Q: The target is an ArnR1-like winged helix-turn-helix domain-containing protein from metagenomes: MPLRDGAAIRRERLQMIVEIVRREPGIRVGKIRILMAMRTGLTKKRVSEYVKELLEGGLLLVDEVGHFKVV

The starting binder is a nanobody: QVQLVESGGSLVQPGGSLRLSCAASGRTSDIWYVGWFRQAPGKEREFVAAIHLDIDVANYADSAKGRFTLSRDNTKNTVYLQMNSLKPDDTAVYYCAALLGDINPRDVNLYNYWGQGTQVTVSS

This is the structural model for those sequences.
């Protein structure tokens, strides 16, 4: 089975997180991490790095009490 | 078991700046947020700011926005509260606190561990 390139895998993981938040507006990062770990096997740290990237890139917002939404 | 120690409280003039430190020890991997709260004489302990240790997102009370900034050191066991443009109304005992859940970081009643506090006094 051929290996997928790292950039494609990264884009897929980012898209998965955005879809998770779109399907459940108000979700918290703890649940995002659980769902991503179940689907991808990523560590908590790796998922959190992707979430930070999405926040910095303006694709996700998080409110004052920790609820996420898609921009 | 989490232990929190605040430091950096002092007497400063209005318009001055202070940096408070909150050093955490013990089972720090369980902490979701570190929050700063303050209590002036005769008042309830009120939310000042909190930082989510996982995603490094900071939240500020309206009274702190634009003047206070949360940051962490490279080890992430110490959280700093940089306080600029200090006003007499900022006079209070400042407490850091650890929240062990992914829940509302602005709710004082949800925090599990508290430091002993550090006095900040803003006076002419």
């Amino acid at each position: 089975m051929p290996l997928r390139d790292g950039a494609a895998i990264r884009r897929e993981r980012l898209q998965m997180i955005v879809e998770i938040v779109r399907r459940e507006p108000g979700i918290r990062v703890g649940k995002i991490r659980i769902l991503m770990a179940m689907r991808t096997g990523l560590t908590k740290k790796r998922v959190s790095e992707y979430v930070k990237e999405l926040l910095e890139g303006g694709l996700l917002l998080v409110d004052e009490v920790g609820h996420f939404k898609v921009v | 078991q989490v232990q929190l120690v605040e430091s950096g409280g002092s007497l400063v003039q209005p318009g001055g700046s202070l940096r408070l430190s909150c050093a955490a020890s013990g089972r720090t991997s369980d902490i979701w947020y570190v929050g700063w709260f303050r209590q002036a004489p005769g008042k309830e302990r009120e939310f000042v700011a909190a930082i989510h240790l996982d995603i490094d997102v900071a939240n500020y009370a309206d009274s702190a926005k634009g003047r206070f900034t949360l940051s962490r050191d490279n080890t992430k066991n110490t959280v700093y509260l940089q306080m600029n443009s200090l006003k007499p109304d900022d006079t209070a005992v400042y407490y850091c606190a650890a929240l062990l859940g992914d829940i509302n970081p602005r709710d004082v009643n949800l925090y599990n561990y508290w430091g002993q506090g550090t006095q900040v006094t803003v006076s002419s």

How does it sit?

A: With each chain numbered sequentially, the binder's CDR1 loop lays Trp32 against target Gly30 and Arg33. CDR2 sets Ile55 on a largely hydrophobic patch, between salt bridges to target Arg33 and Lys52. CDR3 meets target Arg28, Gly30, Glu64 and Val65. These structures, and every gain, loss or neutral effect, are computed estimates, not measurements.

Q: What happens with binder Leu53 to Met and Asp54 to Asn?

A: Leu53 has no steady contact, while Asp54 forms a salt bridge with target Arg33 and a hydrogen bond with Ser48. Predicted binding is much weaker. No reliable pose emerges; losing the charge may contribute, but neither change is isolated.

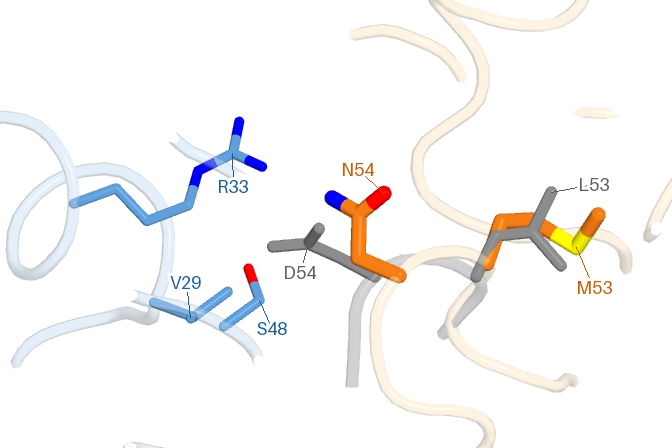
Leu53 to Met and Asp54 to Asn are overlaid on the earlier pose, old side chains gray and new orange, with target Val29, Arg33 and Ser48 blue. Each close-up shows one of several predicted models, with close polar atoms joined by dashes; the description keeps to bonds found in a majority of the models.

Q: And Asp54 to Asn with Leu100 to Val?

A: Asp54 pairs with target Arg33, and Leu100 has no lasting partner. Predicted binding is reduced. Asn54 hydrogen-bonds to Arg33, but the salt bridge and Ser48 bond are gone, a possible cause. Val100 gains no contact, though it could affect the loop's shape.

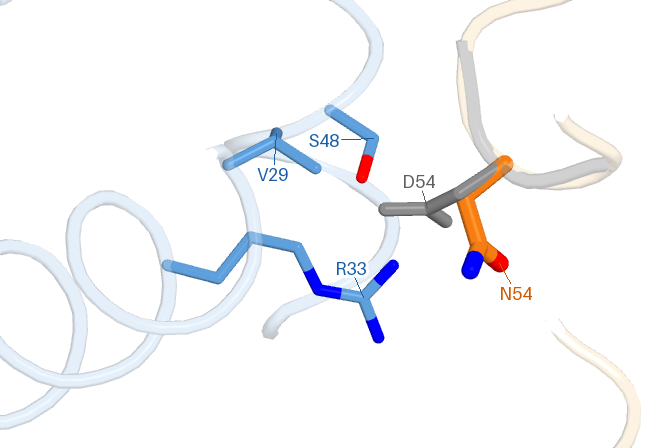
Asp54 to Asn is shown with target Val29, Arg33 and Ser48.

Q: What about Asp56 to Glu, Asn104 to Gln and Pro105 to His?

A: Asp56 pairs with target Lys52, and the other two rest on target Val65. This mutant is predicted to destabilize the complex greatly. Its placement is uncertain; larger side chains may fit poorly, and removing proline may loosen CDR3.

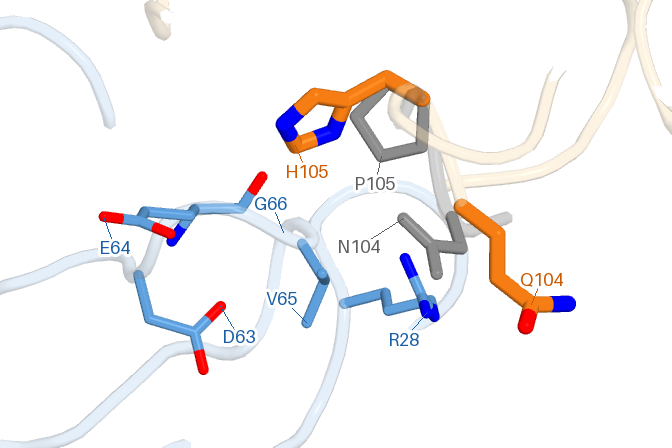
Asn104 to Gln and Pro105 to His are overlaid near target Glu64 and Val65.

Q: Tyr33 to Lys, Asp54 to Glu and Asn104 to Ser?

A: Tyr33 grazes target Val65 and Gly66, Asp54 holds Arg33 and Ser48, and Asn104 meets Val65. The mutant is far inferior by the score, with no dependable pose. Trading an aromatic ring for a charge might disturb CDR1.

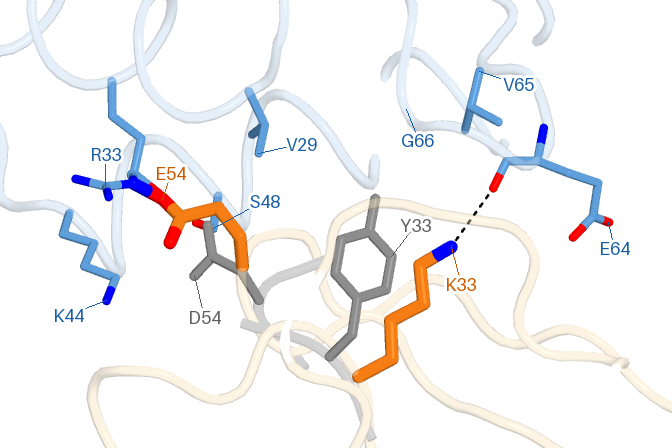
Tyr33 to Lys and Asp54 to Glu appear with target Arg33, Ser48 and Val65.

Q: How do Ile55 to Asp, Asn59 to His and Asp102 to Gln fare?

A: Ile55 lies against target Val51, Lys52 and Phe68, and Asn59 against Glu64, while Asp102 hydrogen-bonds to Arg28 and Gly30. The set is predicted to be severely damaging. No clear pose results, but burying a charge on that hydrophobic patch would probably be costly.

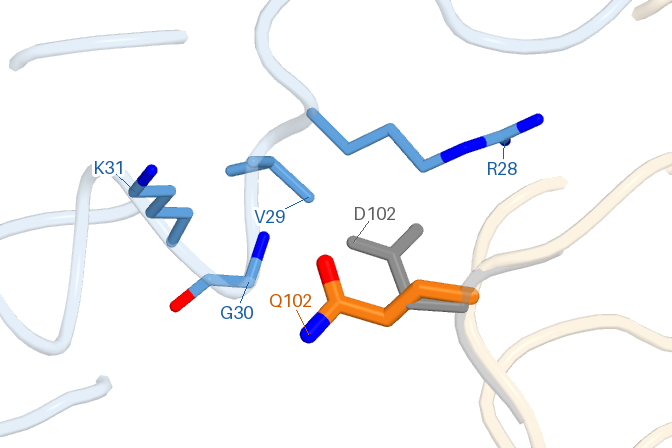
Asp102 to Gln is overlaid near target Arg28 and Gly30.

Q: What of His52 to Asn, Asp54 to Asn and Ile103 to Thr?

A: His52 rests on target Val29, Asp54 holds Arg33 and Ser48, and Ile103 brushes Arg28 and Val65. Predicted binding is greatly improved, and all three changes carry forward in the best design so far. Asn52 only skims target Val29, which binder Trp32 now contacts. Asn54 hydrogen-bonds to target Arg33, and Thr103 makes a backbone hydrogen bond to Arg28. Since Asn54 also appears in two inferior mutants, the gain may come from the other changes or from the combination.

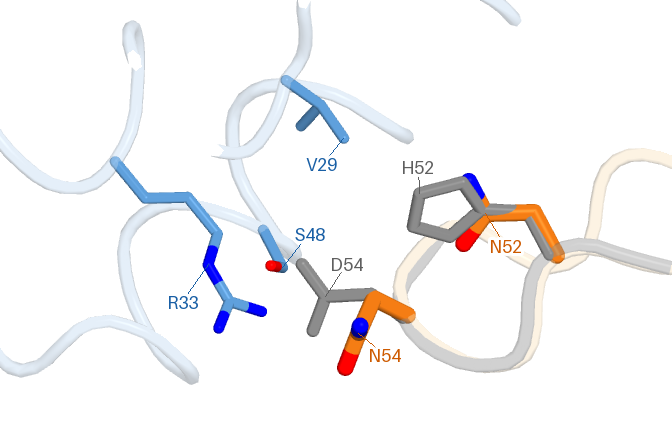
His52 to Asn and Asp54 to Asn appear with target Val29, Arg33 and Ser48.

Q: On that design, what about Asp102 to Asn, Thr103 to Gly and Asn104 to Ser?

A: Asp102 hydrogen-bonds to the backbone of target Gly30, Thr103 bonds to Arg28, and Asn104 touches Val65. Predicted binding is sharply reduced, leaving no trustworthy pose. A neutral amide may accept the Gly30 bond less well, and glycine may slacken the loop.

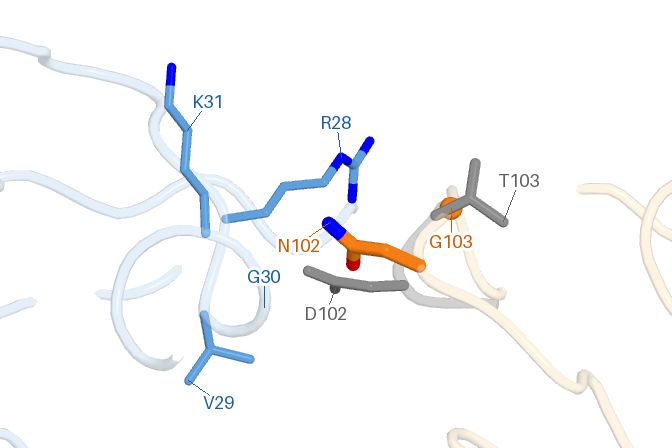
Asp102 to Asn and Thr103 to Gly are overlaid near target Arg28 and Gly30.

Q: Asp102 to Phe, Asn104 to Asp and Pro105 to Leu?

A: Asp102 meets target Arg28 and Gly30, and the others meet Val65. These changes are predicted to destabilize the complex severely. The new contacts are unresolved, but phenylalanine's side chain cannot hydrogen-bond to Gly30, which may matter.

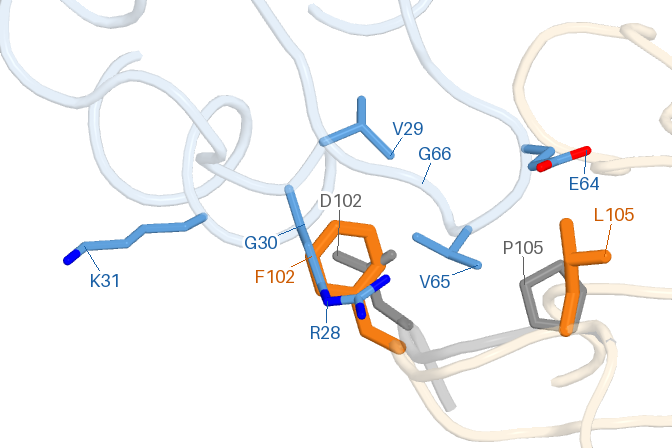
Asp102 to Phe and Pro105 to Leu are overlaid near target Arg28, Gly30 and Val65.

Q: And Tyr33 to Trp with Ile55 to Val?

A: Tyr33 lightly touches target Gly66, while Ile55 covers Val51, Lys52 and Phe68. Predicted binding is far weaker, and the pose is undetermined. Valine may underfill the patch, or tryptophan may crowd its neighbours.

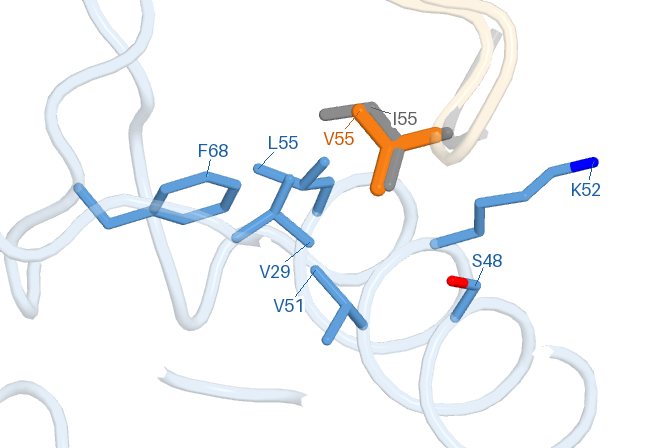
Ile55 to Val is shown with target Val51, Lys52 and Phe68.

Q: How about Trp32 to Phe, Asn54 to Ser and Pro105 to Glu?

A: Trp32 spans target Val29, Gly30 and Arg33, Asn54 bonds to Arg33, and Pro105 rests on Val65. By the score this is greatly inferior, without a reliable placement. Smaller side chains may cover Arg33 poorly, and glutamate could repel target Glu64.

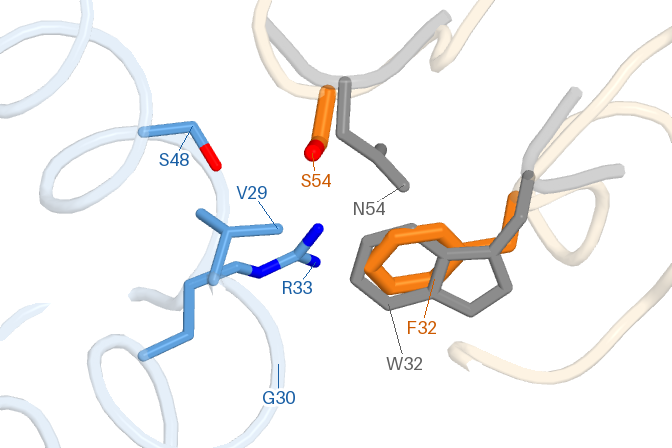
Trp32 to Phe and Asn54 to Ser appear with target Val29, Gly30 and Arg33.

Q: Asp102 to Glu with Asn104 to Lys?

A: Asp102 contacts target Arg28 and Gly30, and Asn104 contacts Val65. The pair is predicted to be highly damaging, and no pose is convincing. Glutamate keeps the charge but may overreach the backbone bond, or lysine may fit badly.

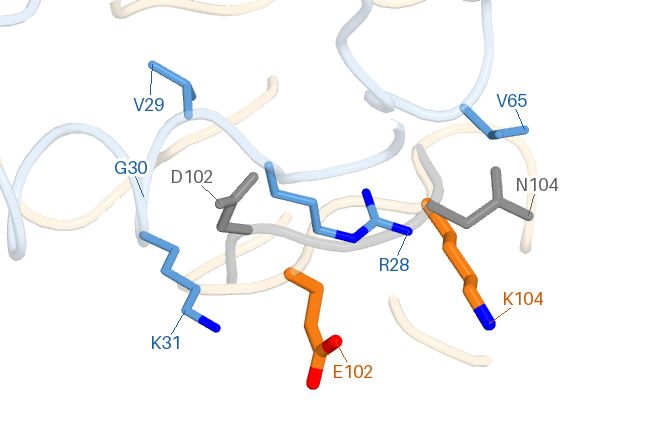
Asp102 to Glu and Asn104 to Lys are overlaid near target Arg28, Gly30 and Val65.

Q: What do Ile55 to Pro, Asp56 to Tyr and Thr103 to Ser do?

A: Ile55 fills the hydrophobic patch, Asp56 pairs with target Lys52, and Thr103 bonds to Arg28. Predicted binding is greatly reduced. The geometry is uncertain, but proline may distort CDR2, and tyrosine cannot keep the salt bridge.

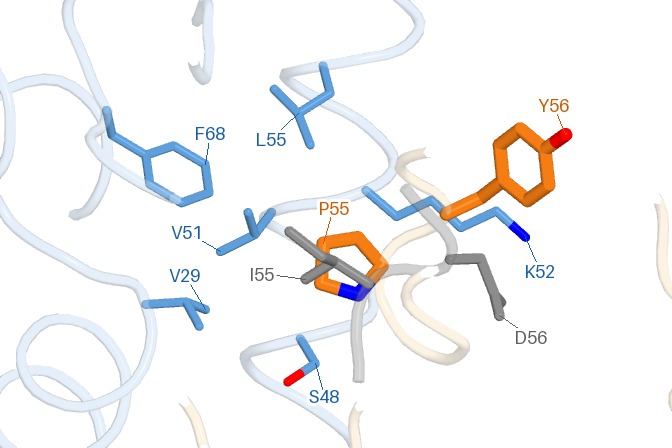
Ile55 to Pro and Asp56 to Tyr appear with target Val51, Lys52 and Phe68.

Q: Asn104 to Glu with Pro105 to Trp?

A: Both original residues lie against target Val65. The mutant is far inferior by the score and has no settled pose. Added bulk, or an acid near target Glu64, could be responsible.

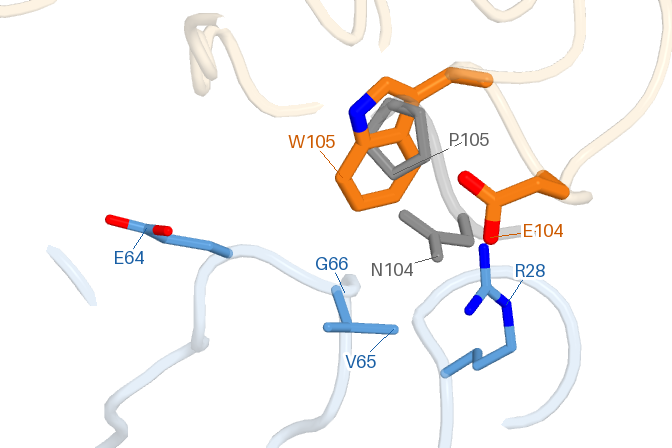
Asn104 to Glu and Pro105 to Trp appear with target Glu64 and Val65.

Q: And Ser29 to Asp with Ala58 to Thr?

A: Neither original residue steadily touches the target. Predicted binding is stronger, so both changes join the best design so far. The new residues also lack steady contacts, though binder Ile55 now reaches target Val29 and Ser48 too. The effect may be indirect; the contacts do not show how it arises.

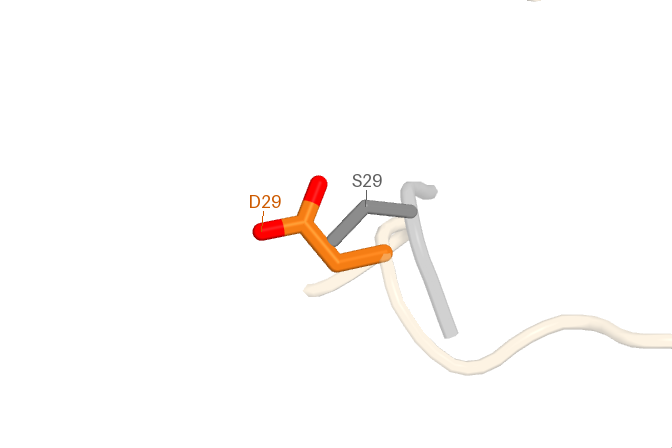
Ser29 to Asp is shown, with no target residue near enough to draw.

Q: From there, what about Asn54 to Ser and Ile55 to Thr?

A: Asn54 bonds to target Arg33, and Ile55 touches Val29, Ser48, Val51, Lys52 and Phe68. The changes are predicted to destabilize the complex greatly, with no clear pose. Serine may be too short, and threonine too polar.

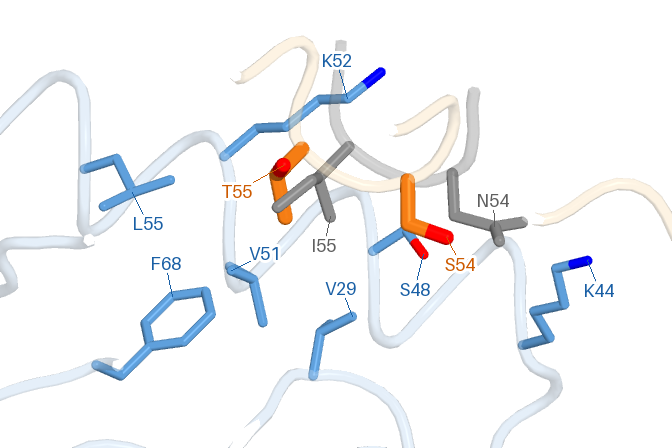
Asn54 to Ser and Ile55 to Thr appear with target Ser48, Val51 and Phe68.

Q: Asn52 to Thr with Asn104 to Arg?

A: Asn52 skims target Val29, and Asn104 rests on Val65. Predicted binding is much weaker. With no dependable pose the cause is unclear, though arginine might be too large or repel target Arg28.

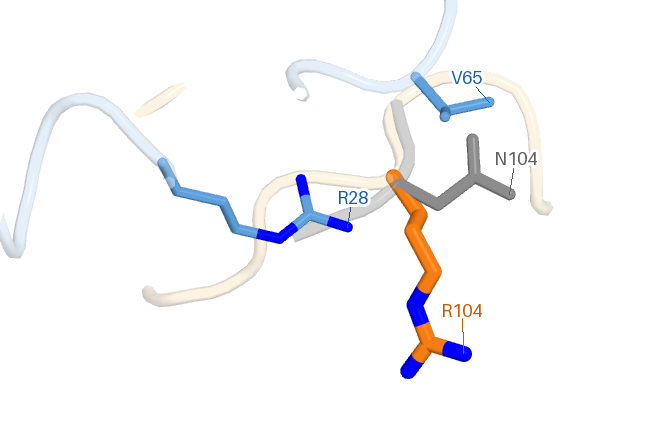
Asn104 to Arg is overlaid near target Arg28 and Val65.

Q: How does Asn52 to Trp with Arg106 to Asn fare?

A: Asn52 grazes target Val29, while Arg106 forms a salt bridge with Glu64. The pair is predicted to be very damaging. Trp52 reaches target Val29, Val62, Gly66 and Phe68, and binder Asp102 gains a salt bridge to Arg28. However, Asn106 only brushes target Glu64 and Val65. Target Arg33 loses its packing with Trp32 and its hydrogen bond with Asn54, and Ile55 leaves target Val29. These losses probably outweigh the new packing.

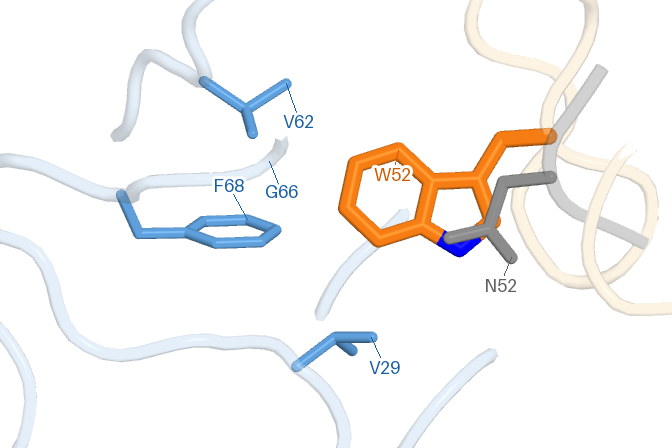
Asn52 to Trp is shown with target Val29, Val62, Gly66 and Phe68.

Q: What about Asn54 to Gly, Asp102 to Gly and Asn104 to Gly?

A: Asn54 meets target Arg33, Asp102 meets Arg28 and Gly30, and Asn104 meets Val65. Predicted binding is heavily reduced, and no reliable pose remains. Glycines remove the side chains and probably make both loops floppier.

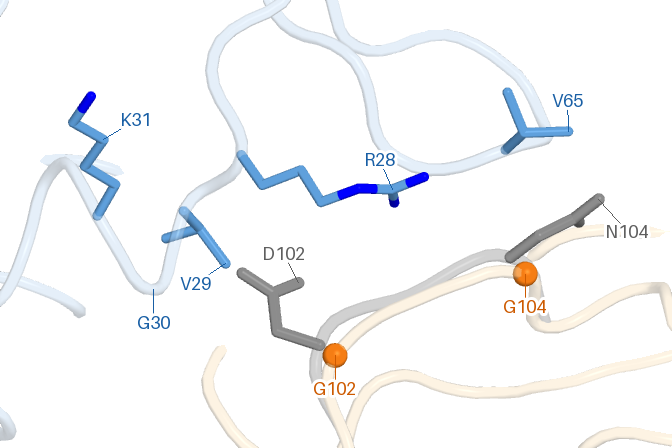
Asp102 to Gly and Asn104 to Gly are overlaid near target Arg28, Gly30 and Val65.

Q: Which design is best overall?

A: The one combining Ser29 to Asp, His52 to Asn, Asp54 to Asn, Ala58 to Thr and Ile103 to Thr is far superior to the start by the score, with a confidently predicted interface. Its sequence is: QVQLVESGGSLVQPGGSLRLSCAASGRTDDIWYVGWFRQAPGKEREFVAAINLNIDVTNYADSAKGRFTLSRDNTKNTVYLQMNSLKPDDTAVYYCAALLGDTNPRDVNLYNYWGQGTQVTVSS

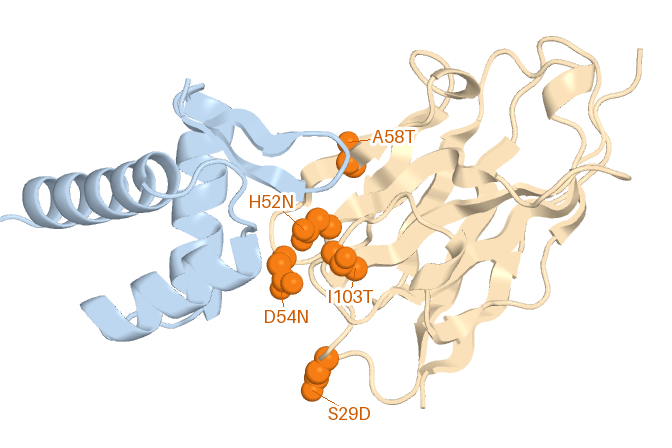
The whole complex is shown with the target pale blue, the binder pale orange and side chains that differ from the start as orange spheres.

Q: What does this target want from a binder?

A: The predictions favor a large aromatic, Trp32, over target Val29, Gly30 and Arg33, and a branched hydrophobic residue, Ile55, on the patch around target Val51 and Phe68. They favor compact polar residues nearby: Asn52 beside target Val29, Asn54 bonding to Arg33, Asp102 to the Gly30 backbone, and Thr103 making a backbone bond to Arg28. Binder Asn104 and Pro105 cover target Val65. Complementary charges complete the interface, with binder Asp56 facing target Lys52, and binder Lys65 and Arg106 facing target Glu64.

They disfavor mutants that shrink binder Ile55 or make it polar, replace Asp102, Asn104 or Pro105, or add glycines to the contact loops. Because the changes come in groups, these preferences for single positions remain inferences.